# Fitting an antibody to the charged flank of a VOC domain protein

A surface that mixes opposite charges with exposed backbone is awkward to bind. Its polar groups are already satisfied by water, and a binder has to replace that water with well-placed partners. The site considered here, on a VOC domain-containing protein from the Nitrospinae/Tectomicrobia group, posed that problem: a helix bearing arginines lay beside a short strand flanked by acidic residues.

The binder was an antibody Fv, and a script chose the changes, applying each set to the best design so far. All structures and effects on binding described here came from computational prediction, not from experiments.

Target sequence: MFEALSTVFLIGRDLAASRRFYSGILRLEEASVQGDHVRYRVGEAFLVIHAPIADEEMRAWNLEPLREPRGSGVVLTLRPADVDAAYRELKDRGAEVLFPPRDAPWGVRLFMVRDPDGFLIEVSRPAGK

Starting antibody: VH: QVQLVQSGAEVKKPGASVKVSCKASGYDITEDDMHWVRQAPGQGLEWIGKIDPAFGSTHFNQKFEDRATLTVDRSTSTVYMELSSLRSEDTAVYYCAKFYNGALDYWGQGTTVTVSS VL: DIQMTQSPSSLSASVGDRVTITCRTSGNVVNSVAWYQQKPGKAPKLLIYNSKKLQDAVPSRFSGSGSGTDYTLTISSLQPEDFATYYCQHFLEYPYTFGGGTKVEIK

A model of the two together, with the target as the first chain:
Amino acid sequence: MFEALSTVFLIGRDLAASRRFYSGILRLEEASVQGDHVRYRVGEAFLVIHAPIADEEMRAWNLEPLREPRGSGVVLTLRPADVDAAYRELKDRGAEVLFPPRDAPWGVRLFMVRDPDGFLIEVSRPAGK
Amino acid sequence: QVQLVQSGAEVKKPGASVKVSCKASGYDITEDDMHWVRQAPGQGLEWIGKIDPAFGSTHFNQKFEDRATLTVDRSTSTVYMELSSLRSEDTAVYYCAKFYNGALDYWGQGTTVTVSS
Amino acid sequence: DIQMTQSPSSLSASVGDRVTITCRTSGNVVNSVAWYQQKPGKAPKLLIYNSKKLQDAVPSRFSGSGSGTDYTLTISSLQPEDFATYYCQHFLEYPYTFGGGTKVEIK
Repeated sequence: MFEALSTVFLIGRDLAASRRFYSGILRLEEASVQGDHVRYRVGEAFLVIHAPIADEEMRAWNLEPLREPRGSGVVLTLRPADVDAAYRELKDRGAEVLFPPRDAPWGVRLFMVRDPDGFLIEVSRPAGK
Repeated sequence: QVQLVQSGAEVKKPGASVKVSCKASGYDITEDDMHWVRQAPGQGLEWIGKIDPAFGSTHFNQKFEDRATLTVDRSTSTVYMELSSLRSEDTAVYYCAKFYNGALDYWGQGTTVTVSS
Repeated sequence: DIQMTQSPSSLSASVGDRVTITCRTSGNVVNSVAWYQQKPGKAPKLLIYNSKKLQDAVPSRFSGSGSGTDYTLTISSLQPEDFATYYCQHFLEYPYTFGGGTKVEIK
């Protein structure tokens, strides 16, 4: 039935702030830039960050208007070539790092950063032997 | 094949209003934002604002927010810019321009608005 | 508001010269910069989008570079038809301001 997870779509509070984070800090490739959203290629999938959507427009799509706090219950995982190098680069560029790289009991090396809207980004790779 | 054709030159007195049209062809007007930019004689480009023609939502440079109005007629594929309470410093060429992928990729030919007593 | 400071305001160069125009921004615009060419009496024409990408049908002698707050348009070998005024613009946040322009005159 399904072939892939093709797109993760996030609605931010401020598209400029999101672009400073995803384009400026994370240095993800902007595949397209439109008036109300930016599309990032991440491997075979896309990450889309959308500007605020008015409550009336949300309801026209039969969706509930967004509520605070945002980002609850979701963690996006990005796999770098080198977790410790990614940590140093993101910290030097001013990312809000929640904790430095650690080995988890479930076999990954990880750290976490927070985007401008509170979405959690796990930066992790399976721990090598 | 994208083409933006604007209405003709206007001469207005201070305090009047002007309404400039921008007719789009060669694409679906609801796909891309339409921006408005002006250029006073011998001066640079100044961003006025933009409209999302699909939903009619707008954003303006604060300088124009109290005097500028952007509207769309989807049935004629035409965007309108209205500027009220005209002053002599509003004398300029007014352009519409289509936004696509991070830039204004197609521009209208420009509409000269002259404000004089 | 993000200010776009463009330099020089004018320059004269010979056919075949390498011309460099700079645009400095008051805040990081994360490569959200476009470059336009405008000839007298004409509408601006898009040359470069997203700081570095060449618009279709624009000659390859035009290129864009930069990051953060410093952006550059380069004409590698100036041609007679390149006599024009050039503008930068950002699209990071409202208002989408332009640089003051650079007039390029052919000697």

Heavy and light chain residues carry the prefixes H: and L:, and target residues have none. Numbering runs sequentially along each chain rather than following an antibody scheme.

At the start, the light chain faced the helix around Ala16, Arg19 and Arg20. The heavy chain's third binding loop, CDR-H3, lay along the strand from Ser32 to Gln34.

## The helix and the neighboring strand

Design 1 combined H:D32N with L:L92F and was predicted to be severely damaging. H:Asp32 had only grazed Gln34, while L:Leu92 in CDR-L3 had rested against Ala16 and Arg19. The variant could not be placed reliably on the target. A rigid aromatic ring may have fitted the helix less well than leucine, though the two changes were not separated.

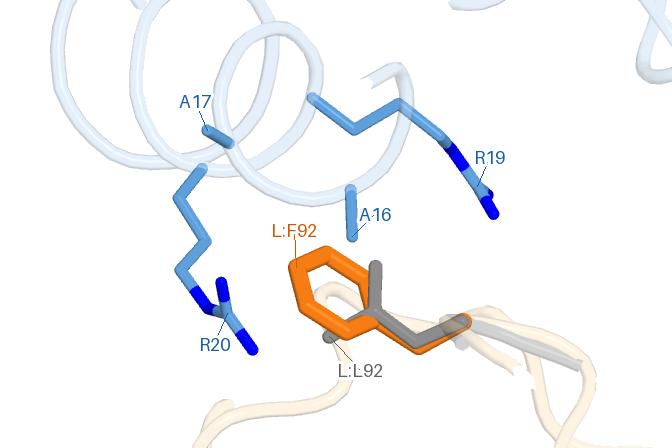
L:L92F is laid onto the earlier pose near Ala16, Arg19 and Arg20, with the old side chain in gray, the new one in orange and target residues in blue. Here and below, any dashes link polar atoms that lie close in one sampled model; the text follows the consensus of the predictions, so the two can differ.

With H:Y100V and L:N50Y, design 2 had reduced predicted binding. H:Tyr100 in CDR-H3 had brushed Val33 and Gln34, whereas valine made no lasting contact. At L:50 in CDR-L2, a faint contact with Val33 gave way to one with Glu30. Nearby, H:Asn101 lost a hydrogen bond to the Val33 backbone and its contact with Ser32, and H:Phe99 left Gly35. L:Val30 gained a contact with Arg20, but the looser hold on the strand probably mattered more.

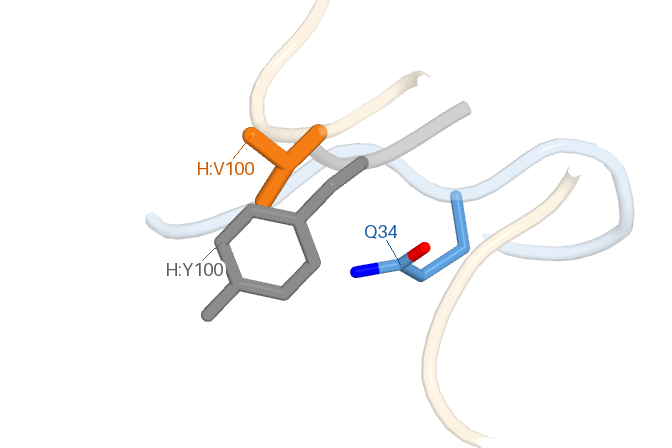
H:Y100V is shown beside Gln34.

Design 3 introduced H:F99W, L:V30I and L:S32L, which were predicted to destabilize the complex greatly. H:Phe99 had lain over Gln34 and Gly35. In CDR-L1, L:Val30 had leaned on Arg19 and Ser23, and L:Ser32 had hydrogen bonded to Arg19. No dependable binding geometry emerged afterward. All three side chains grew, so crowding was plausible, and leucine also lacked the hydroxyl that could accept a hydrogen bond from arginine.

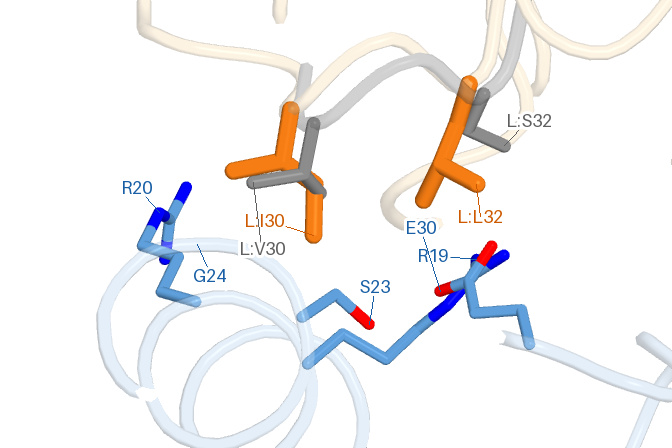
L:V30I and L:S32L are shown with Arg19, Arg20, Ser23 and Glu30.

## CDR-H2 and the partners of Arg19

Design 4 paired H:F55K with H:G102S, and predicted binding improved. H:Phe55 in CDR-H2 had rested against Glu57, while the lysine formed a salt bridge with Asp36, a natural match for this acidic region. In CDR-H3, H:Gly102 had made a backbone hydrogen bond with Val33, and the serine bonded to Arg19 instead.

Elsewhere, the L:Asn28 backbone bonded to Arg20, L:Val30 met the same arginine, and L:Lys53 paired with Glu29. These gains apparently outweighed the loss of some strand contacts by H:Phe99 and H:Asn101. Neither change could be credited alone, and both were carried forward in the new best design so far.

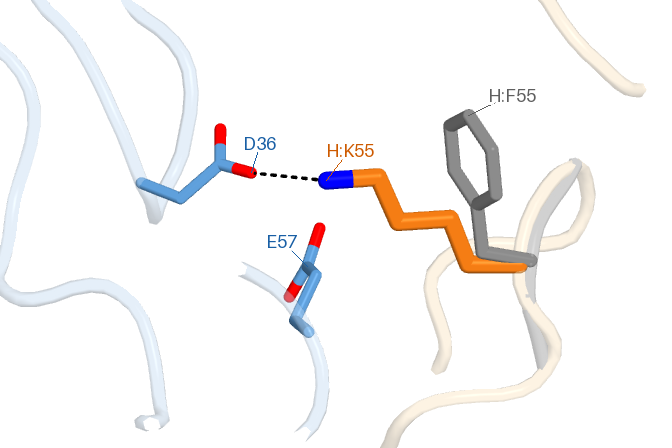
H:F55K is shown near Asp36 and Glu57, with the old binder laid onto the new pose.

In design 5, L:F91Q, L:L92K and L:E93I sharply reduced predicted binding. In this stretch of CDR-L3, the L:Phe91 backbone had bonded to Arg19, and L:Leu92 had covered Ala16, Arg19 and Arg20. L:Glu93 had touched Ala16, close to the like charge of Asp14. The variant's position on the target was left uncertain. Any relief from removing that acid may have been outweighed by putting a positive lysine beside the arginines.

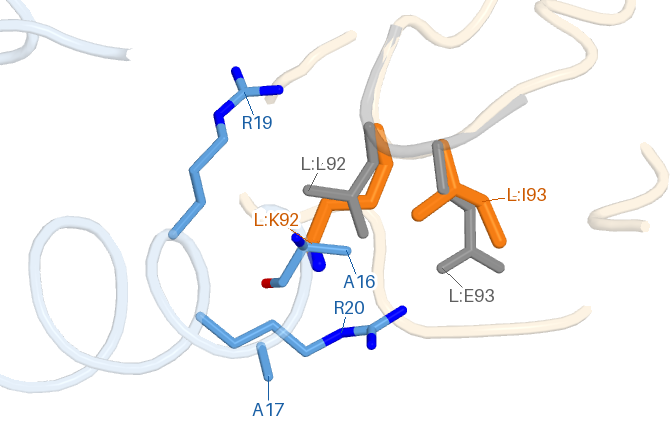
L:L92K and L:E93I are laid onto the earlier pose near Ala16, Arg19 and Arg20.

Design 6 carried H:S102A, L:N28T and L:E93I, a set predicted to be highly damaging. Alanine at H:102 touched Val33 but could not reproduce the serine's bond to Arg19. L:Thr28 only skimmed Arg20, where the asparagine's backbone had made a hydrogen bond. L:Ile93 kept the glutamate's contact with Ala16. Losing polar partners for both arginines was the likeliest explanation.

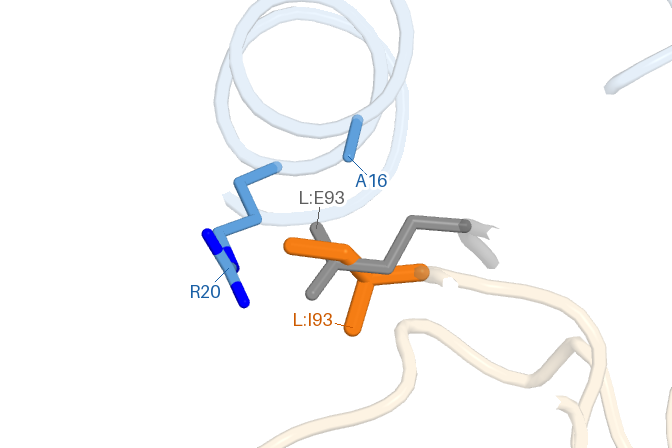
L:E93I is shown with Ala16 and Arg20.

Design 7, with H:D32G, L:L92M and L:Y96W, was predicted to destabilize the complex badly. H:Asp32 in CDR-H1 had by then been hydrogen bonding to Gln34, L:Leu92 had sat on the helix, and L:Tyr96 in CDR-L3 had lightly touched Gly35. The prediction offered no trustworthy arrangement for the variant. Glycine had no side chain to offer Gln34, and methionine and tryptophan altered the shape of CDR-L3, so any of the three could have contributed.

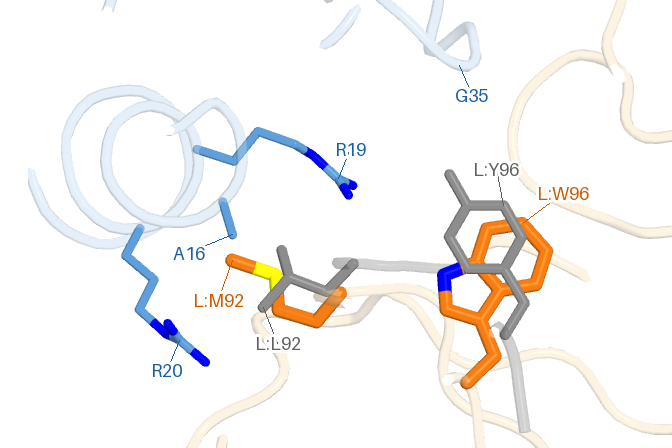
L:L92M and L:Y96W are shown with Ala16, Arg19, Arg20 and Gly35.

## CDR-L1 and the area around Gln34

The changes in design 8 were H:Y100D and L:V30P, and predicted binding fell. Neither tyrosine nor aspartate at H:100 held a steady contact. L:Pro30 kept the valine's contacts with Arg20 and Ser23 and added Gly24. However, L:Ser32 lost its bond to Arg19, L:Lys53 its salt bridge with Glu29, and L:Glu93 its contact with Ala16. The extra packing seemed too little to repay those losses.

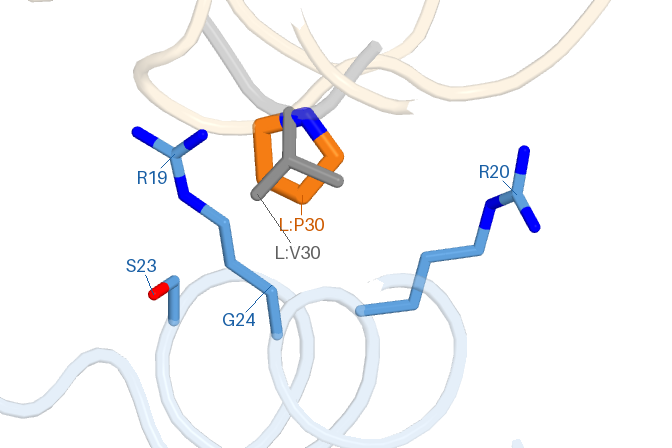
L:V30P is shown with Arg19, Arg20, Ser23 and Gly24.

Design 9 took H:D32N together with H:Y100D and L:V30P, and was predicted to stabilize the complex. H:Asn32 preserved the aspartate's bond to Gln34, and H:Asp100 now bonded to Gln34 too, where the tyrosine had been idle. L:Pro30 again reached Gly24. H:Asn101 regained its backbone pairing with Val33, and L:Asn31 bonded to Arg19 through its backbone and touched Glu30. The L:Lys53 salt bridge and the L:Glu93 contact with Ala16 were again lost.

Only H:D32N distinguished this design from design 8, so it made the difference in this background. Two aspartates near Gln34 may have repelled each other, whereas a neutral amide could share the glutamine with an acid. Its presence in design 1 showed that it was no universal remedy. All three changes entered the best design so far.

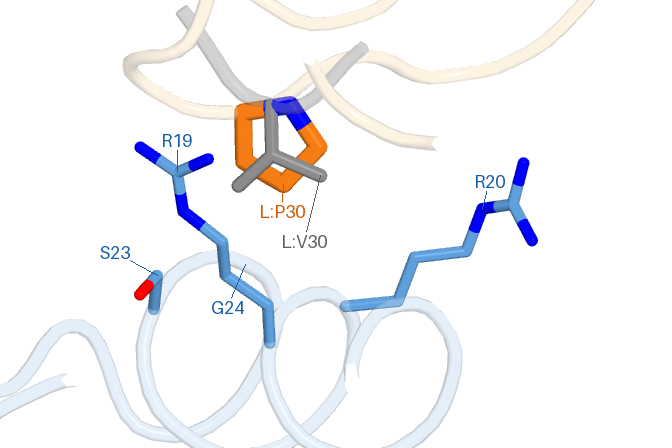
L:V30P is shown beside the target's Arg19, Arg20, Ser23 and Gly24.

## The rim near Glu30 and Asp36

Design 10 tried H:L104F and L:N50L, and predicted binding was essentially unchanged. Neither residue at H:104 in CDR-H3 engaged the target steadily. L:Asn50 had bonded to Glu30, while leucine made only glancing contacts with Arg19, Glu30 and Val33. L:Asn31 picked up a bond to Glu30, perhaps compensating, although H:Phe99 lost contact with Val33 and L:Asn28 its bond to Arg20. The changes were not kept.

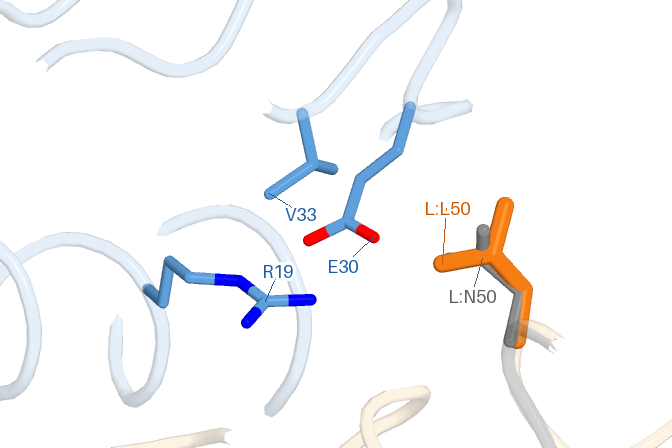
L:N50L is shown with Arg19, Glu30 and Val33.

Design 11 brought together H:D52S, L:N50L and L:F91L, which were predicted to be advantageous. H:Asp52 in CDR-H2 had sat near the like-charged Asp36, and the serine made no lasting contact. L:Leu50 behaved as in design 10, with L:Asn31 again bonding to Glu30. L:Leu91 retained the phenylalanine's bond to Arg19, which ran through the backbone.

Some contacts disappeared: H:Lys55 with Asp36, H:Phe99 with Val33, and L:Pro30 with Ser23. Relief of charge repulsion was a reasonable explanation for the net gain, though H:D52S was never separated from L:F91L. This became the best design so far.

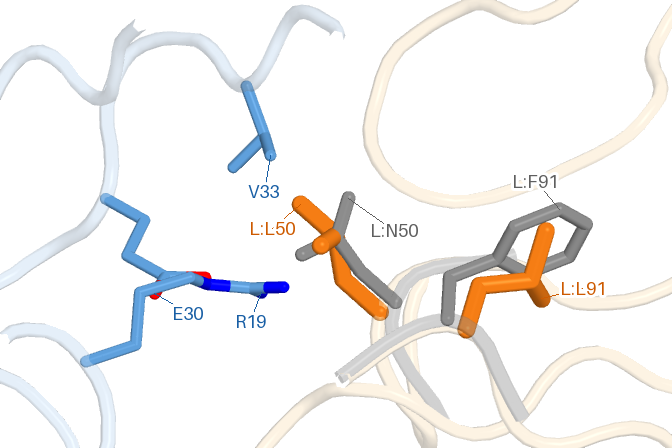
L:N50L and L:F91L are shown with Arg19, Glu30 and Val33.

## CDR-H3 and the light chain loops

For design 12, H:D33S, H:S102G and L:S32Y brought a steep drop in predicted binding. H:Asp33 in CDR-H1 had been marginal, just reaching Gly35, but H:Ser102 and L:Ser32 had both bonded to Arg19. The variant found no convincing placement. Glycine removed one hydroxyl and tyrosine moved the other onto a bulky ring, probably depriving the arginine of both partners.

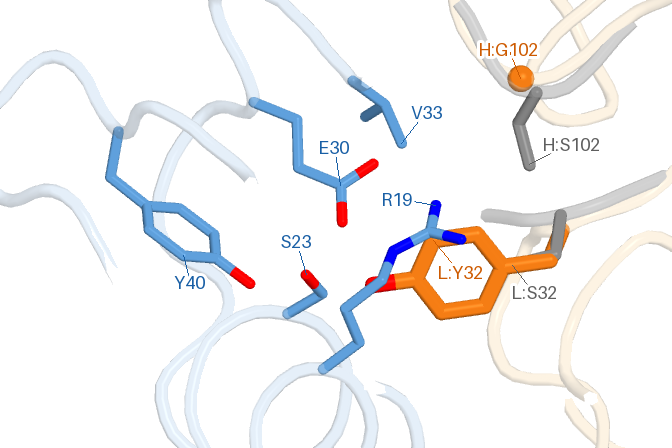
L:S32Y and H:S102G are laid onto the earlier pose near Arg19, Ser23, Glu30 and Val33.

Design 13 combined H:D100Y, H:S102G and L:E93D and was predicted to be damaging. H:Tyr100 lay against Gln34 without the aspartate's hydrogen bond, and H:Gly102 traded the serine's bond to Arg19 for backbone pairing with Val33. L:Asp93 kept the salt bridge that the glutamate had been making with Arg20, and touched Ala16. H:Phe99 and L:Leu50 gained packing, but H:Asn32 and L:Asn28 lost their bonds to Gln34 and Arg20. Packing appeared to be a poor substitute for these polar links.

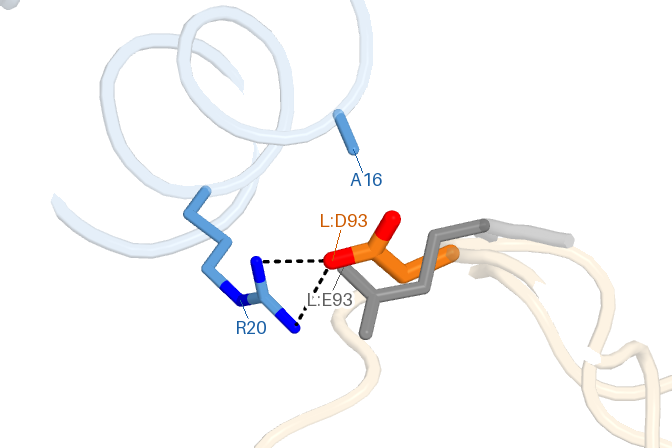
L:E93D is shown with Ala16 and Arg20.

In design 14, H:N101I, H:S102Q and L:L92D were predicted to destabilize the complex severely. The antibody adopted a different pose. H:Asn101 had bonded to the Val33 backbone, whereas the isoleucine met the target's Arg102. H:Gln102 had no steady partner in place of Arg19. L:Asp92 left the leucine's patch on the helix for a hydrogen bond with Tyr87 and a salt bridge with Lys91. These new contacts apparently could not replace the original anchors.

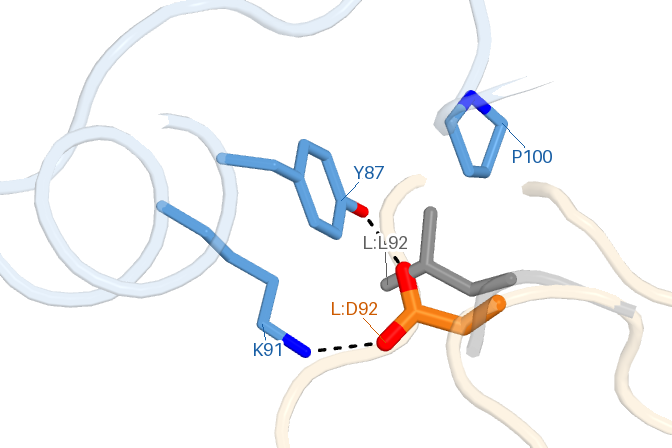
L:L92D is shown near Tyr87, Lys91 and Pro100, with the old binder laid onto the new pose.

Design 15 introduced H:D100P, L:N28H and L:S32G, and predicted binding was greatly reduced. The original residues had hydrogen bonded to Gln34, Arg20 and Arg19, respectively, and no reliable complex could be modelled without them. Proline and glycine lacked polar side chains and may also have reshaped their loops, but the individual contributions remained unknown.

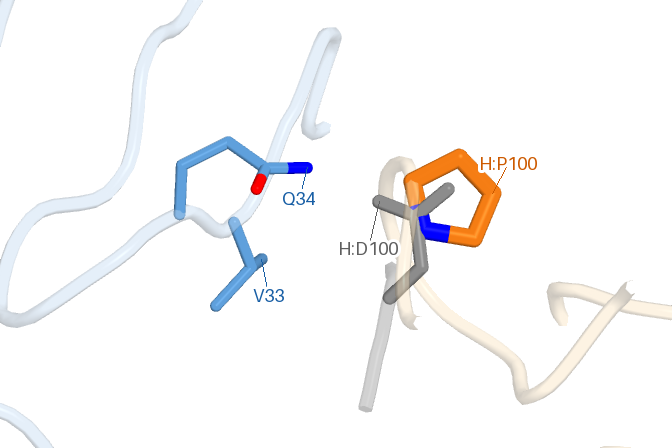
H:D100P is shown with Val33 and Gln34.

## What this target wants from a binder

Design 11 was the best overall, with a confidently modelled interface and predicted binding far better than at the start. It carried H:D32N, H:D52S, H:F55K, H:Y100D, H:G102S, L:V30P, L:N50L and L:F91L.

Final antibody: VH: QVQLVQSGAEVKKPGASVKVSCKASGYDITENDMHWVRQAPGQGLEWIGKISPAKGSTHFNQKFEDRATLTVDRSTSTVYMELSSLRSEDTAVYYCAKFDNSALDYWGQGTTVTVSS VL: DIQMTQSPSSLSASVGDRVTITCRTSGNVPNSVAWYQQKPGKAPKLLIYLSKKLQDAVPSRFSGSGSGTDYTLTISSLQPEDFATYYCQHLLEYPYTFGGGTKVEIK

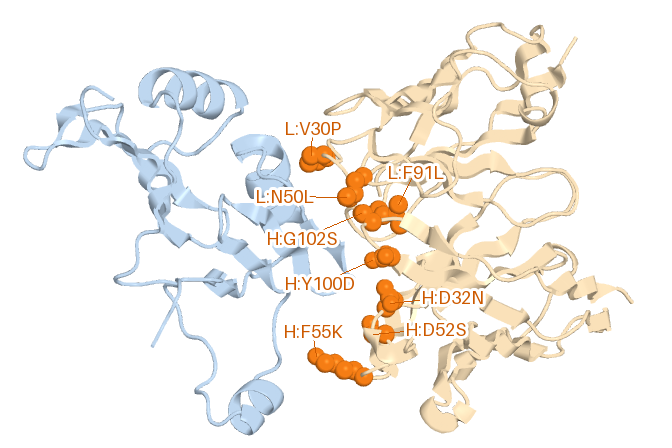
The whole final complex is shown with the target in pale blue, the binder in pale orange and the side chains that differ from the start as orange spheres.

On the helix, the predictions favored small hydroxyl side chains at H:102 and L:32 to hydrogen bond with Arg19, supported by the backbone of L:91. Arg20 was met by an acid at L:93 and the backbone of L:Asn28. Leucine at L:92 and proline at L:30 supplied compact nonpolar packing.

Along the strand, they favored asparagine at H:101 against the Val33 backbone, with phenylalanine at H:99 resting on Gln34. That glutamine was best served by a neutral amide at H:32 together with aspartate at H:100. At the acidic rim, the preferred design had L:Asn31 bonded to Glu30, a neutral residue at H:52, and lysine at H:55, which ended up paired with Glu57.

The predictions argued against placing acids at both H:32 and H:100, stripping the arginines of their polar partners, or replacing L:Leu92 or L:Ser32. Because changes always came in groups, most of these preferences remained inferences. Together they favored a binder that gives the target's polar groups close-fitting partners without adding bulk or like charges.